Editing a nanobody against a bacterial DUF2007 domain-containing protein

The target is a bacterial DUF2007 domain-containing protein, or possibly one domain of it: MRREDAFFGDQELVLIYIGKRLSESKAVEKLLDEAGLDYLVEPDRYRGGVLFIRELIGAFFYVTEENADTARELLRAAKHAVYVPGGQAAR

The starting nanobody, numbered sequentially along its chain: EVQLLESGGGEVQPGGSLRLSCAASGFTISSNAMSWYRQAPGKQREWVSVILITGRTYYAESVKGRFTISRDNAKNTLYLQMSSLRAEDTAVYYCAKLGNNYGGSHSYWGQGTLVTVKP

Co-folded model of the target and the binder:
């Protein structure tokens, strides 16, 4: 379920997915809703591009640290890119 | 509290079949996404399959086409039908409720159920 930041209180949130296309971002929202996972979606800047690096705006998806591994596994199974800390997001 | 009890493991020949069960208590399985994991000796836990609240299913590539996840809401029980079993399927199998992180530590799981595929 998509939640506002206040829902999570002082729980630590971790990034699991950067939505670069609206249709894929909506599919990820549906997937997380069907899984019963609570998540936050916020716009933010990321550095991207294949040939030239530039700042782009994406939909940043966050879950609690407790749910992060589960959310990432689900994203992989549904063939979505996954953000992994200290690395580049998988396509 | 939430409790999950796996059963149905055993020894089987390559190409054989088994059906695992996971009896759930403390929550309703039909209102939650449910998954199976496995852990082979000396390896990290590996996700196997999930059934979502809507009944949609996803599988790890290594088991796709051979394993089927299902649930019986009246018995509050999750199943994994395994067929065309291979030696690499040998592992302890665990079920999990999504929406709660049951951790990467074995201290937060039940004992699981052992599947051994003998050559």
């Amino acid at each position: 379920m998509r939640r506002e930041d206040a829902f999570f209180g002082d729980q630590e949130l971790v990034l699991i997915y950067i939505g670069k296309r609206l249709s894929e971002s909506k599919a990820v929202e549906k997937l997380l809703d069907e899984a019963g996972l609570d998540y936050l979606v916020e716009p933010d800047r990321y550095r991207g591009g294949v040939l030239f690096i530039r700042e782009l705006i994406g939909a940043f998806f966050y879950v609690t640290e407790e749910n992060a591994d589960t959310a990432r596994e689900l994203l992989r199974a549904a063939k979505h890119a996954v953000y992994v800390p200290g690395g580049q997001a998988a396509r | 509290e939430v409790q999950l009890l796996e059963s149905g493991g055993g020894e089987v020949q390559p190409g054989g079949s088994l059906r695992l069960s996971c009896a759930a208590s403390g929550f309703t399985i039909s209102s939650n996404a449910m998954s199976w994991y496995r852990q082979a000796p000396g390896k990290q836990r590996e996700w196997v399959s999930v059934i979502l609240i809507t009944g949609r299913t996803y599988y790890a590539e290594s088991v796709k086409g051979r394993f089927t996840i299902s649930r019986d809401n009246a018995k509050n029980t999750l199943y994994l039908q395994m067929s065309s079993l291979r030696a690499e399927d040998t592992a302890v199998y665990y079920c999990a409720k999504l929406g709660n992180n049951y951790g990467g530590s074995h201290s937060y799981w039940g004992q699981g159920t052992l599947v051994t595929v003998k050559p």

All structures and outcomes described here are computed predictions, not experimental measurements.

The first mutant changes G to N at position 99, in the binder's CDR3 loop. The bottom line on this edit is essentially unchanged predicted binding. G99 only grazes target G36 and L37, whereas N99 hydrogen-bonds to the backbone of G36 and rests against L37. The added contacts bring no clear advantage, and the starting design stays.

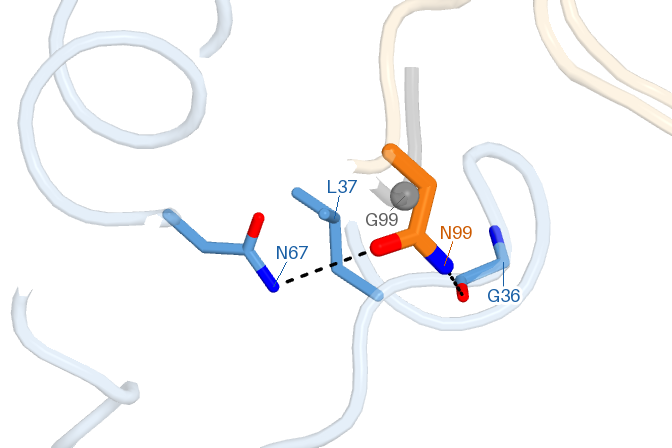
G to N at binder position 99, with the old residue in gray, the new side chain in orange and target G36, L37 and N67 in blue. Each close-up shows one of several predicted models, with close polar atoms joined by dashes; the discussion ignores those that don't recur across predictions.

The next mutant pairs L to K at position 52 with T to K at position 54, both in CDR2. Modeling suggests that the binder loses much of its affinity. Binder L52 lies against target E34 and A35, and binder T54 against E34. Lysines might seem natural partners for a glutamate, yet the mutant cannot be placed reliably on the target. Close packing may matter more here than added charge, though neither edit can be blamed alone.

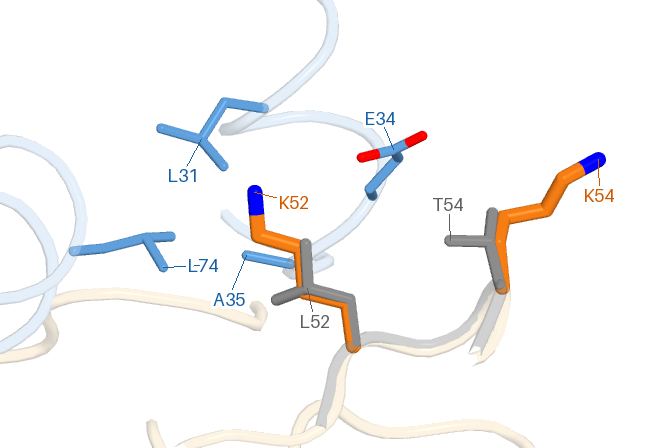
L to K at position 52 and T to K at position 54, with target L31, E34, A35 and L74.

If N to G at position 100 is tested, it is expected to come out level with the starting design. The binder shifts on the target, but neither residue at this CDR3 position makes a lasting contact, which may be why the side chain is dispensable here. The edit is not kept.

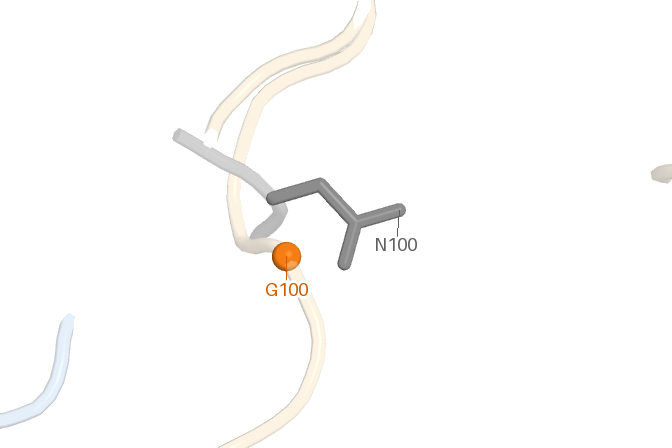
N to G at position 100, with no target residue near enough to show.

Changing I to T at position 53, in CDR2, seems to leave predicted affinity intact. Binder I53 forms a backbone-to-backbone hydrogen bond with target E34, while the smaller, more polar T53 only brushes that residue. The looser contact is apparently tolerated, but with no gain, I53 stays.

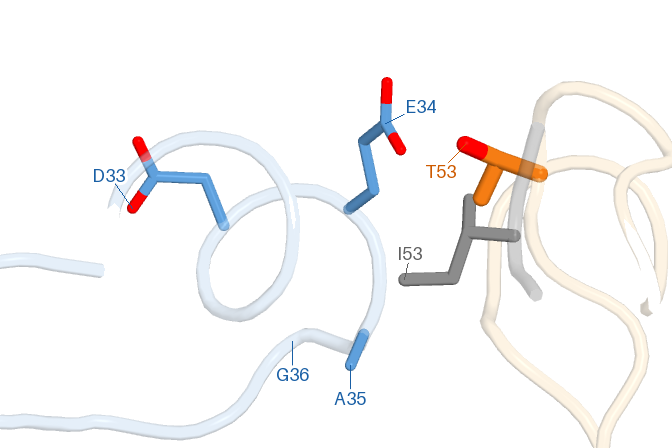
I to T at position 53, beside target D33, E34, A35 and G36.

Another CDR2 mutant changes Y to I at position 58. The bottom line is a large improvement in predicted binding. Binder Y58 touches target L31, A77 and A78, all nonpolar helix residues, while I58 touches only A77. A compact aliphatic side chain plausibly fits this patch better than a bulky ring, even though it reaches less of it. This mutant becomes the best design so far.

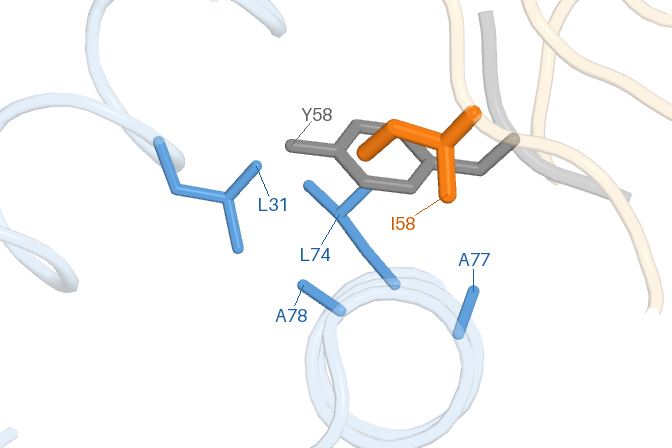
Y to I at position 58, with target L31, L74, A77 and A78.

With I58 in place, the next edit is G to Q at position 99. Modeling suggests that the binder loses affinity. In this design G99 sits lightly against target T70 and E73, whereas Q99 lies against target G36 and L37. Since asparagine is tolerated in the starting design, the trouble may be glutamine's extra length or the changed background. G99 is retained.

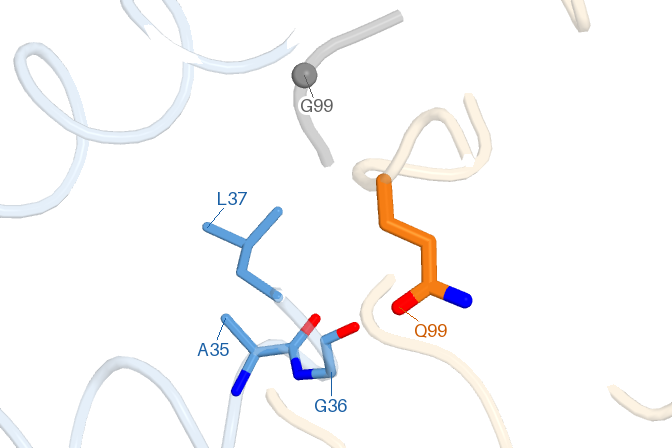
G to Q at position 99, near target A35, G36 and L37.

If L to R at position 52 and I to K at position 53 are tested together, the mutant is expected to fall far behind the best design so far. The original pair covers target E34 and A35 and bonds to the backbone of E34, while the mutant has no dependable bound arrangement. Long, charged side chains probably suit this snug contact poorly, although their separate effects are unresolved.

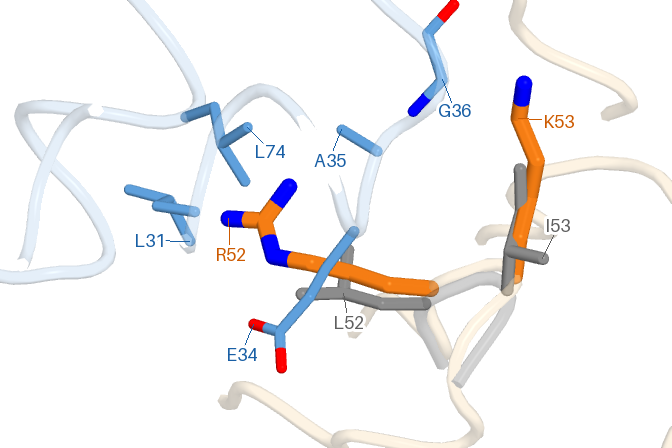
L to R at position 52 and I to K at position 53, with target L31, E34, A35, G36 and L74.

Changing L to W at position 98, in CDR3, seems to diminish predicted affinity sharply. Both side chains rest on target T70 and L74, so the contacts alone do not explain the loss. One possibility is that the large indole ring fits poorly against a helix face that accommodates leucine.

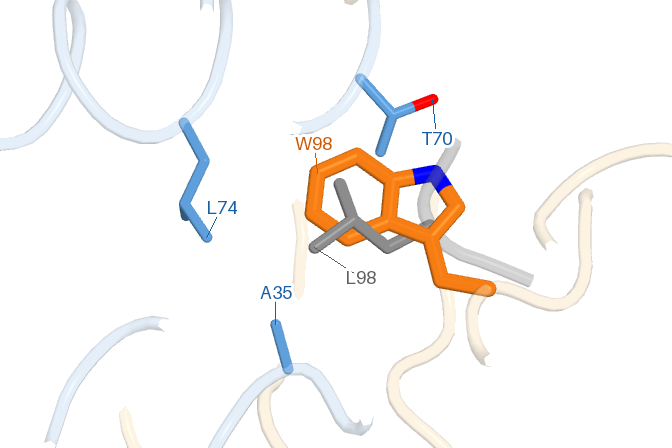
L to W at position 98, with target A35, T70 and L74.

The next mutant changes R to E at position 56, in CDR2. The bottom line is much poorer predicted binding. Binder R56 lies along target E34 and forms a salt bridge with it. With E56, no convincing complex emerges, most likely because the edit turns an attraction into repulsion between two carboxylates.

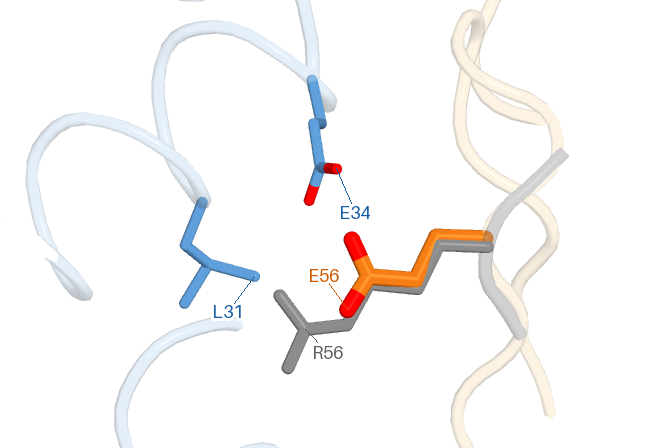
R to E at position 56, beside target L31 and E34.

Another mutant combines I to R at position 53 with R to K at position 56. Modeling suggests a large loss of affinity. The original residues hold target E34 by a backbone hydrogen bond and a salt bridge, but the mutant's placement is uncertain. Lysine preserves the positive charge at 56, so that charge alone appears insufficient. Either its different geometry or the new arginine could be responsible.

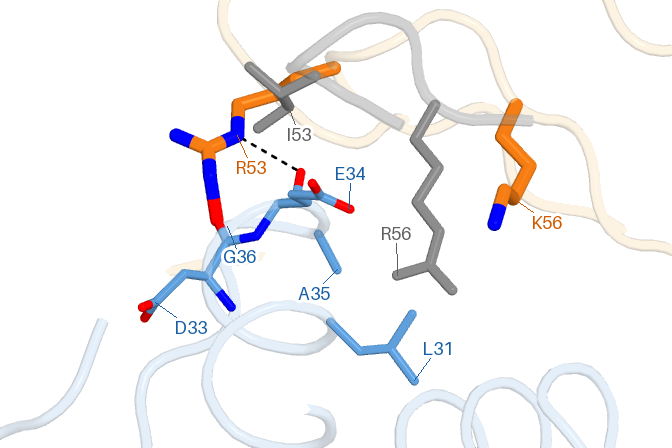
I to R at position 53 and R to K at position 56, with target L31, D33, E34, A35 and G36.

If L to N at position 98 is tested, it is predicted to come out far behind the best design so far. Binder L98 leans on target T70 and L74, whereas the N98 mutant finds no well-defined position on the target. Asparagine is near leucine in size but polar. Taken with the tryptophan result, this suggests a need for both moderate size and nonpolar character.

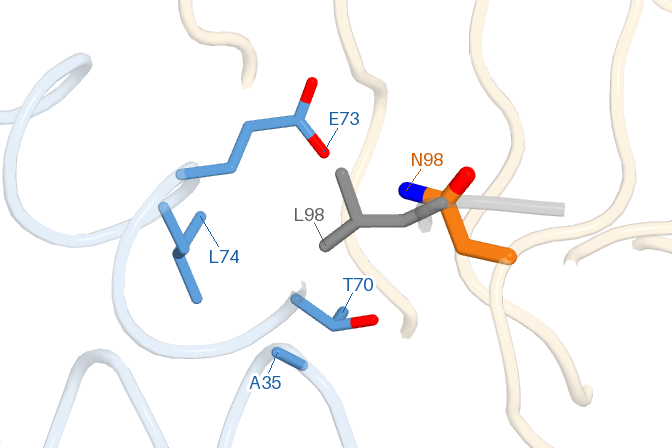
L to N at position 98, with target A35, T70, E73 and L74.

Changing I to L at position 53 seems to enhance predicted affinity. Binder L53 keeps the backbone hydrogen bond to target E34 and adds packing against E34 and A35. The two side chains are isomers, so moving the branch point away from the backbone probably lets leucine settle against the end of the target helix. L53 joins I58 in the best design so far.

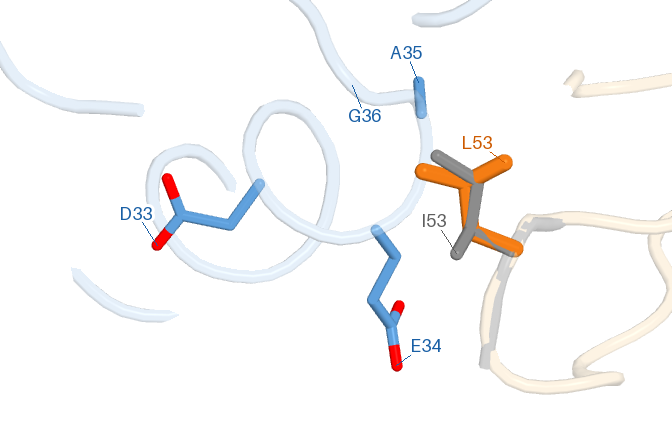
I to L at position 53, beside target D33, E34, A35 and G36.

The next edit is S to N at position 107, in CDR3. The bottom line is far weaker predicted binding. Neither residue touches the target steadily, but the binder moves. Its L98 loses target L74 and its Y102 loses target D69 and E73, while its V50 gains L74 and its N100 gains target D38. The effect appears indirect, perhaps acting through the shape of the loop, and S107 stays.

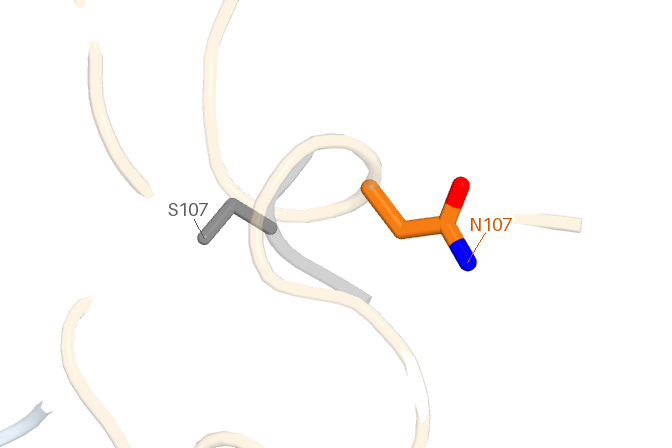
S to N at position 107, with no target residue close enough to draw.

G to Q at position 99 is now tried in the design carrying both L53 and I58. Modeling suggests that affinity drops steeply. Glycine's glancing contacts with target T70 and E73 give way to glutamine resting on target L37. The binder also shifts, separating its W47 from E73 and its Y102 from target D69 and E73. Making room for glutamine may cost more than the new contact returns.

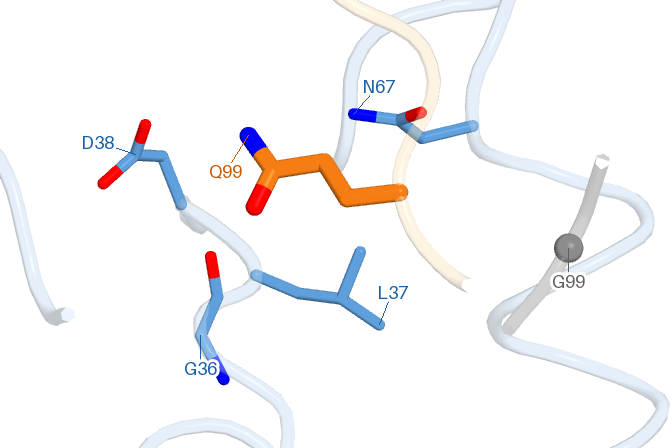
G to Q at position 99, with target G36, L37, D38 and N67.

If T to S at position 54 is tested, it is expected to come out behind the best design so far. Binder T54 touches target E34 and hydrogen-bonds to it. S54 still touches E34, but its hydrogen bond runs between the two backbones. Threonine's extra methyl group may help orient its hydroxyl toward the glutamate, and T54 is retained.

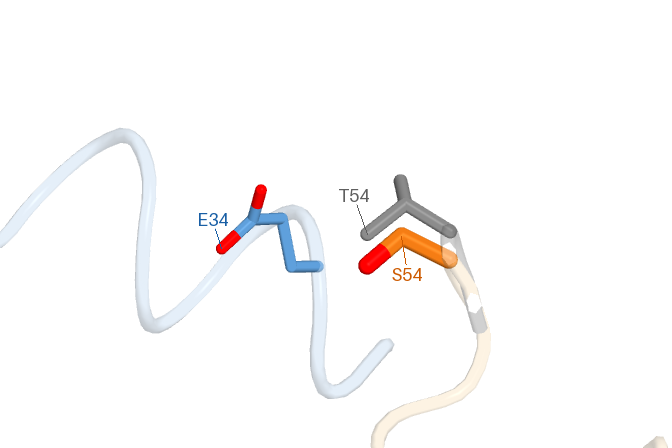
T to S at position 54, beside target E34.

Changing L to R at position 53 seems to diminish predicted affinity greatly. Binder L53 provides a backbone bond to target E34 and packing on E34 and A35, while the R53 mutant yields no trustworthy binding geometry. Here the arginine is the only edit, so it is enough to cause the loss. Despite the acidic target residues nearby, a long, positive side chain appears unsuited to this position.

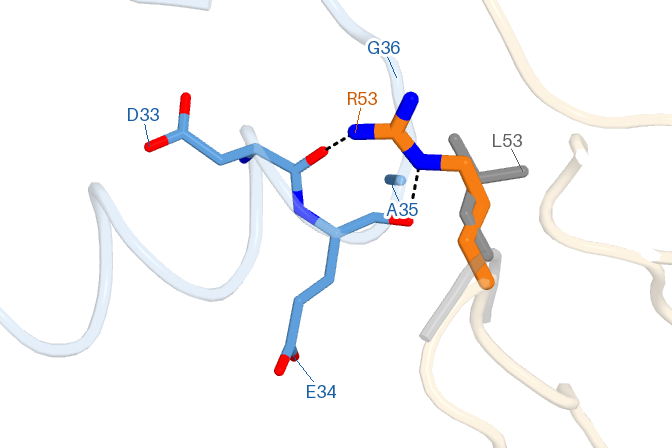
L to R at position 53, with target D33, E34, A35 and G36.

Another mutant changes I to F at position 58. The bottom line is poorer predicted binding. In the best design so far, I58 meets target A77 and A78. F58 also reaches target L31, as tyrosine does, while binder L98 loses contact with target L74. Because both aromatic residues trail isoleucine, ring bulk is a likelier drawback than tyrosine's hydroxyl alone. I58 stays.

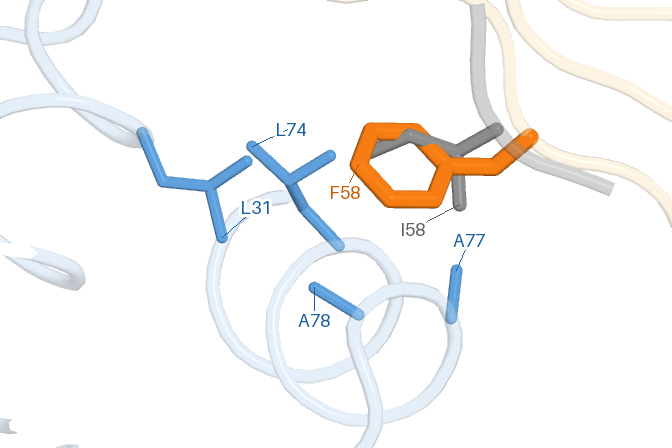
I to F at position 58, with target L31, L74, A77 and A78.

The next mutant combines A to V at position 33, in CDR1, with Y to R at position 102, in CDR3. Modeling suggests that the binder gains affinity. Binder A33 scarcely reaches target A35, whereas V33 nestles against both A35 and target L74. Binder Y102 lies on target D69 and E73, but R102 only skims target G36.

The binder also repositions. Its V50 meets target L74, its G99 backbone hydrogen-bonds to target T70, and its N100 bonds to the backbone of target A35. In exchange, binder W47, L52 and L53 give up packing on target E73, A35 and E34, respectively. Valine may fill a nonpolar gap, and replacing tyrosine may let CDR3 settle differently, but neither edit is tested alone. Both are kept.

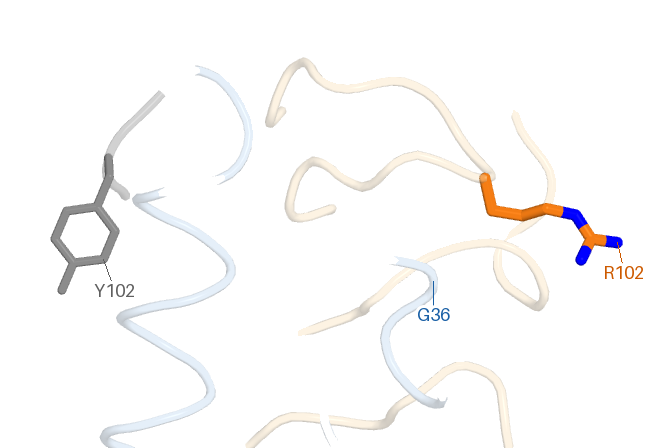
Y to R at position 102, near target G36.

The best design overall carries V33, L53, I58 and R102, and is predicted to bind far better than the starting nanobody: EVQLLESGGGEVQPGGSLRLSCAASGFTISSNVMSWYRQAPGKQREWVSVILLTGRTIYAESVKGRFTISRDNAKNTLYLQMSSLRAEDTAVYYCAKLGNNRGGSHSYWGQGTLVTVKP

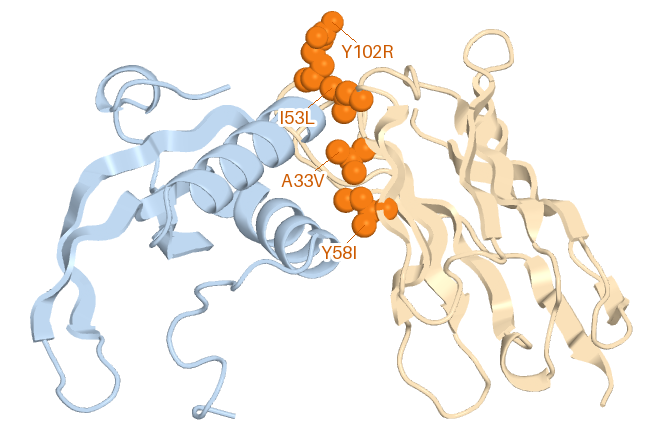
The whole final complex, with the target in pale blue, the binder in pale orange and side chains that differ from the start as orange spheres.

The predictions favor a binder that grips target E34 and A35 with CDR2. This means leucine at 52, leucine at 53 with its backbone bonded to E34, threonine at 54 for a further hydrogen bond, and arginine at 56 for the salt bridge. On the neighboring nonpolar surface they favor mostly modest aliphatic side chains, with binder V33, V50 and L52 against target L74, and binder I58 against target A77 and A78.

In the confidently modeled final interface, the unedited framework residues Y37, W47 and E61 add a hydrogen bond to target E73, packing on target A77 and a salt bridge to target K79, respectively. In CDR3, the G99 backbone bonds to target T70, while N100 and N101 hydrogen-bond along the target backbone at A35, G36 and D38. Binder R102 is supported only in combination with V33.

The predictions argue against adding positive residues across binder positions 52 to 54, reversing the charge at 56, placing an aromatic ring at 58 or putting glutamine at 99. They also prefer leucine to tryptophan or asparagine at 98, and serine to asparagine at 107, although neither position makes a steady contact in the final complex. Overall, they favor side chains that fit this surface closely over those that simply add bulk or charge.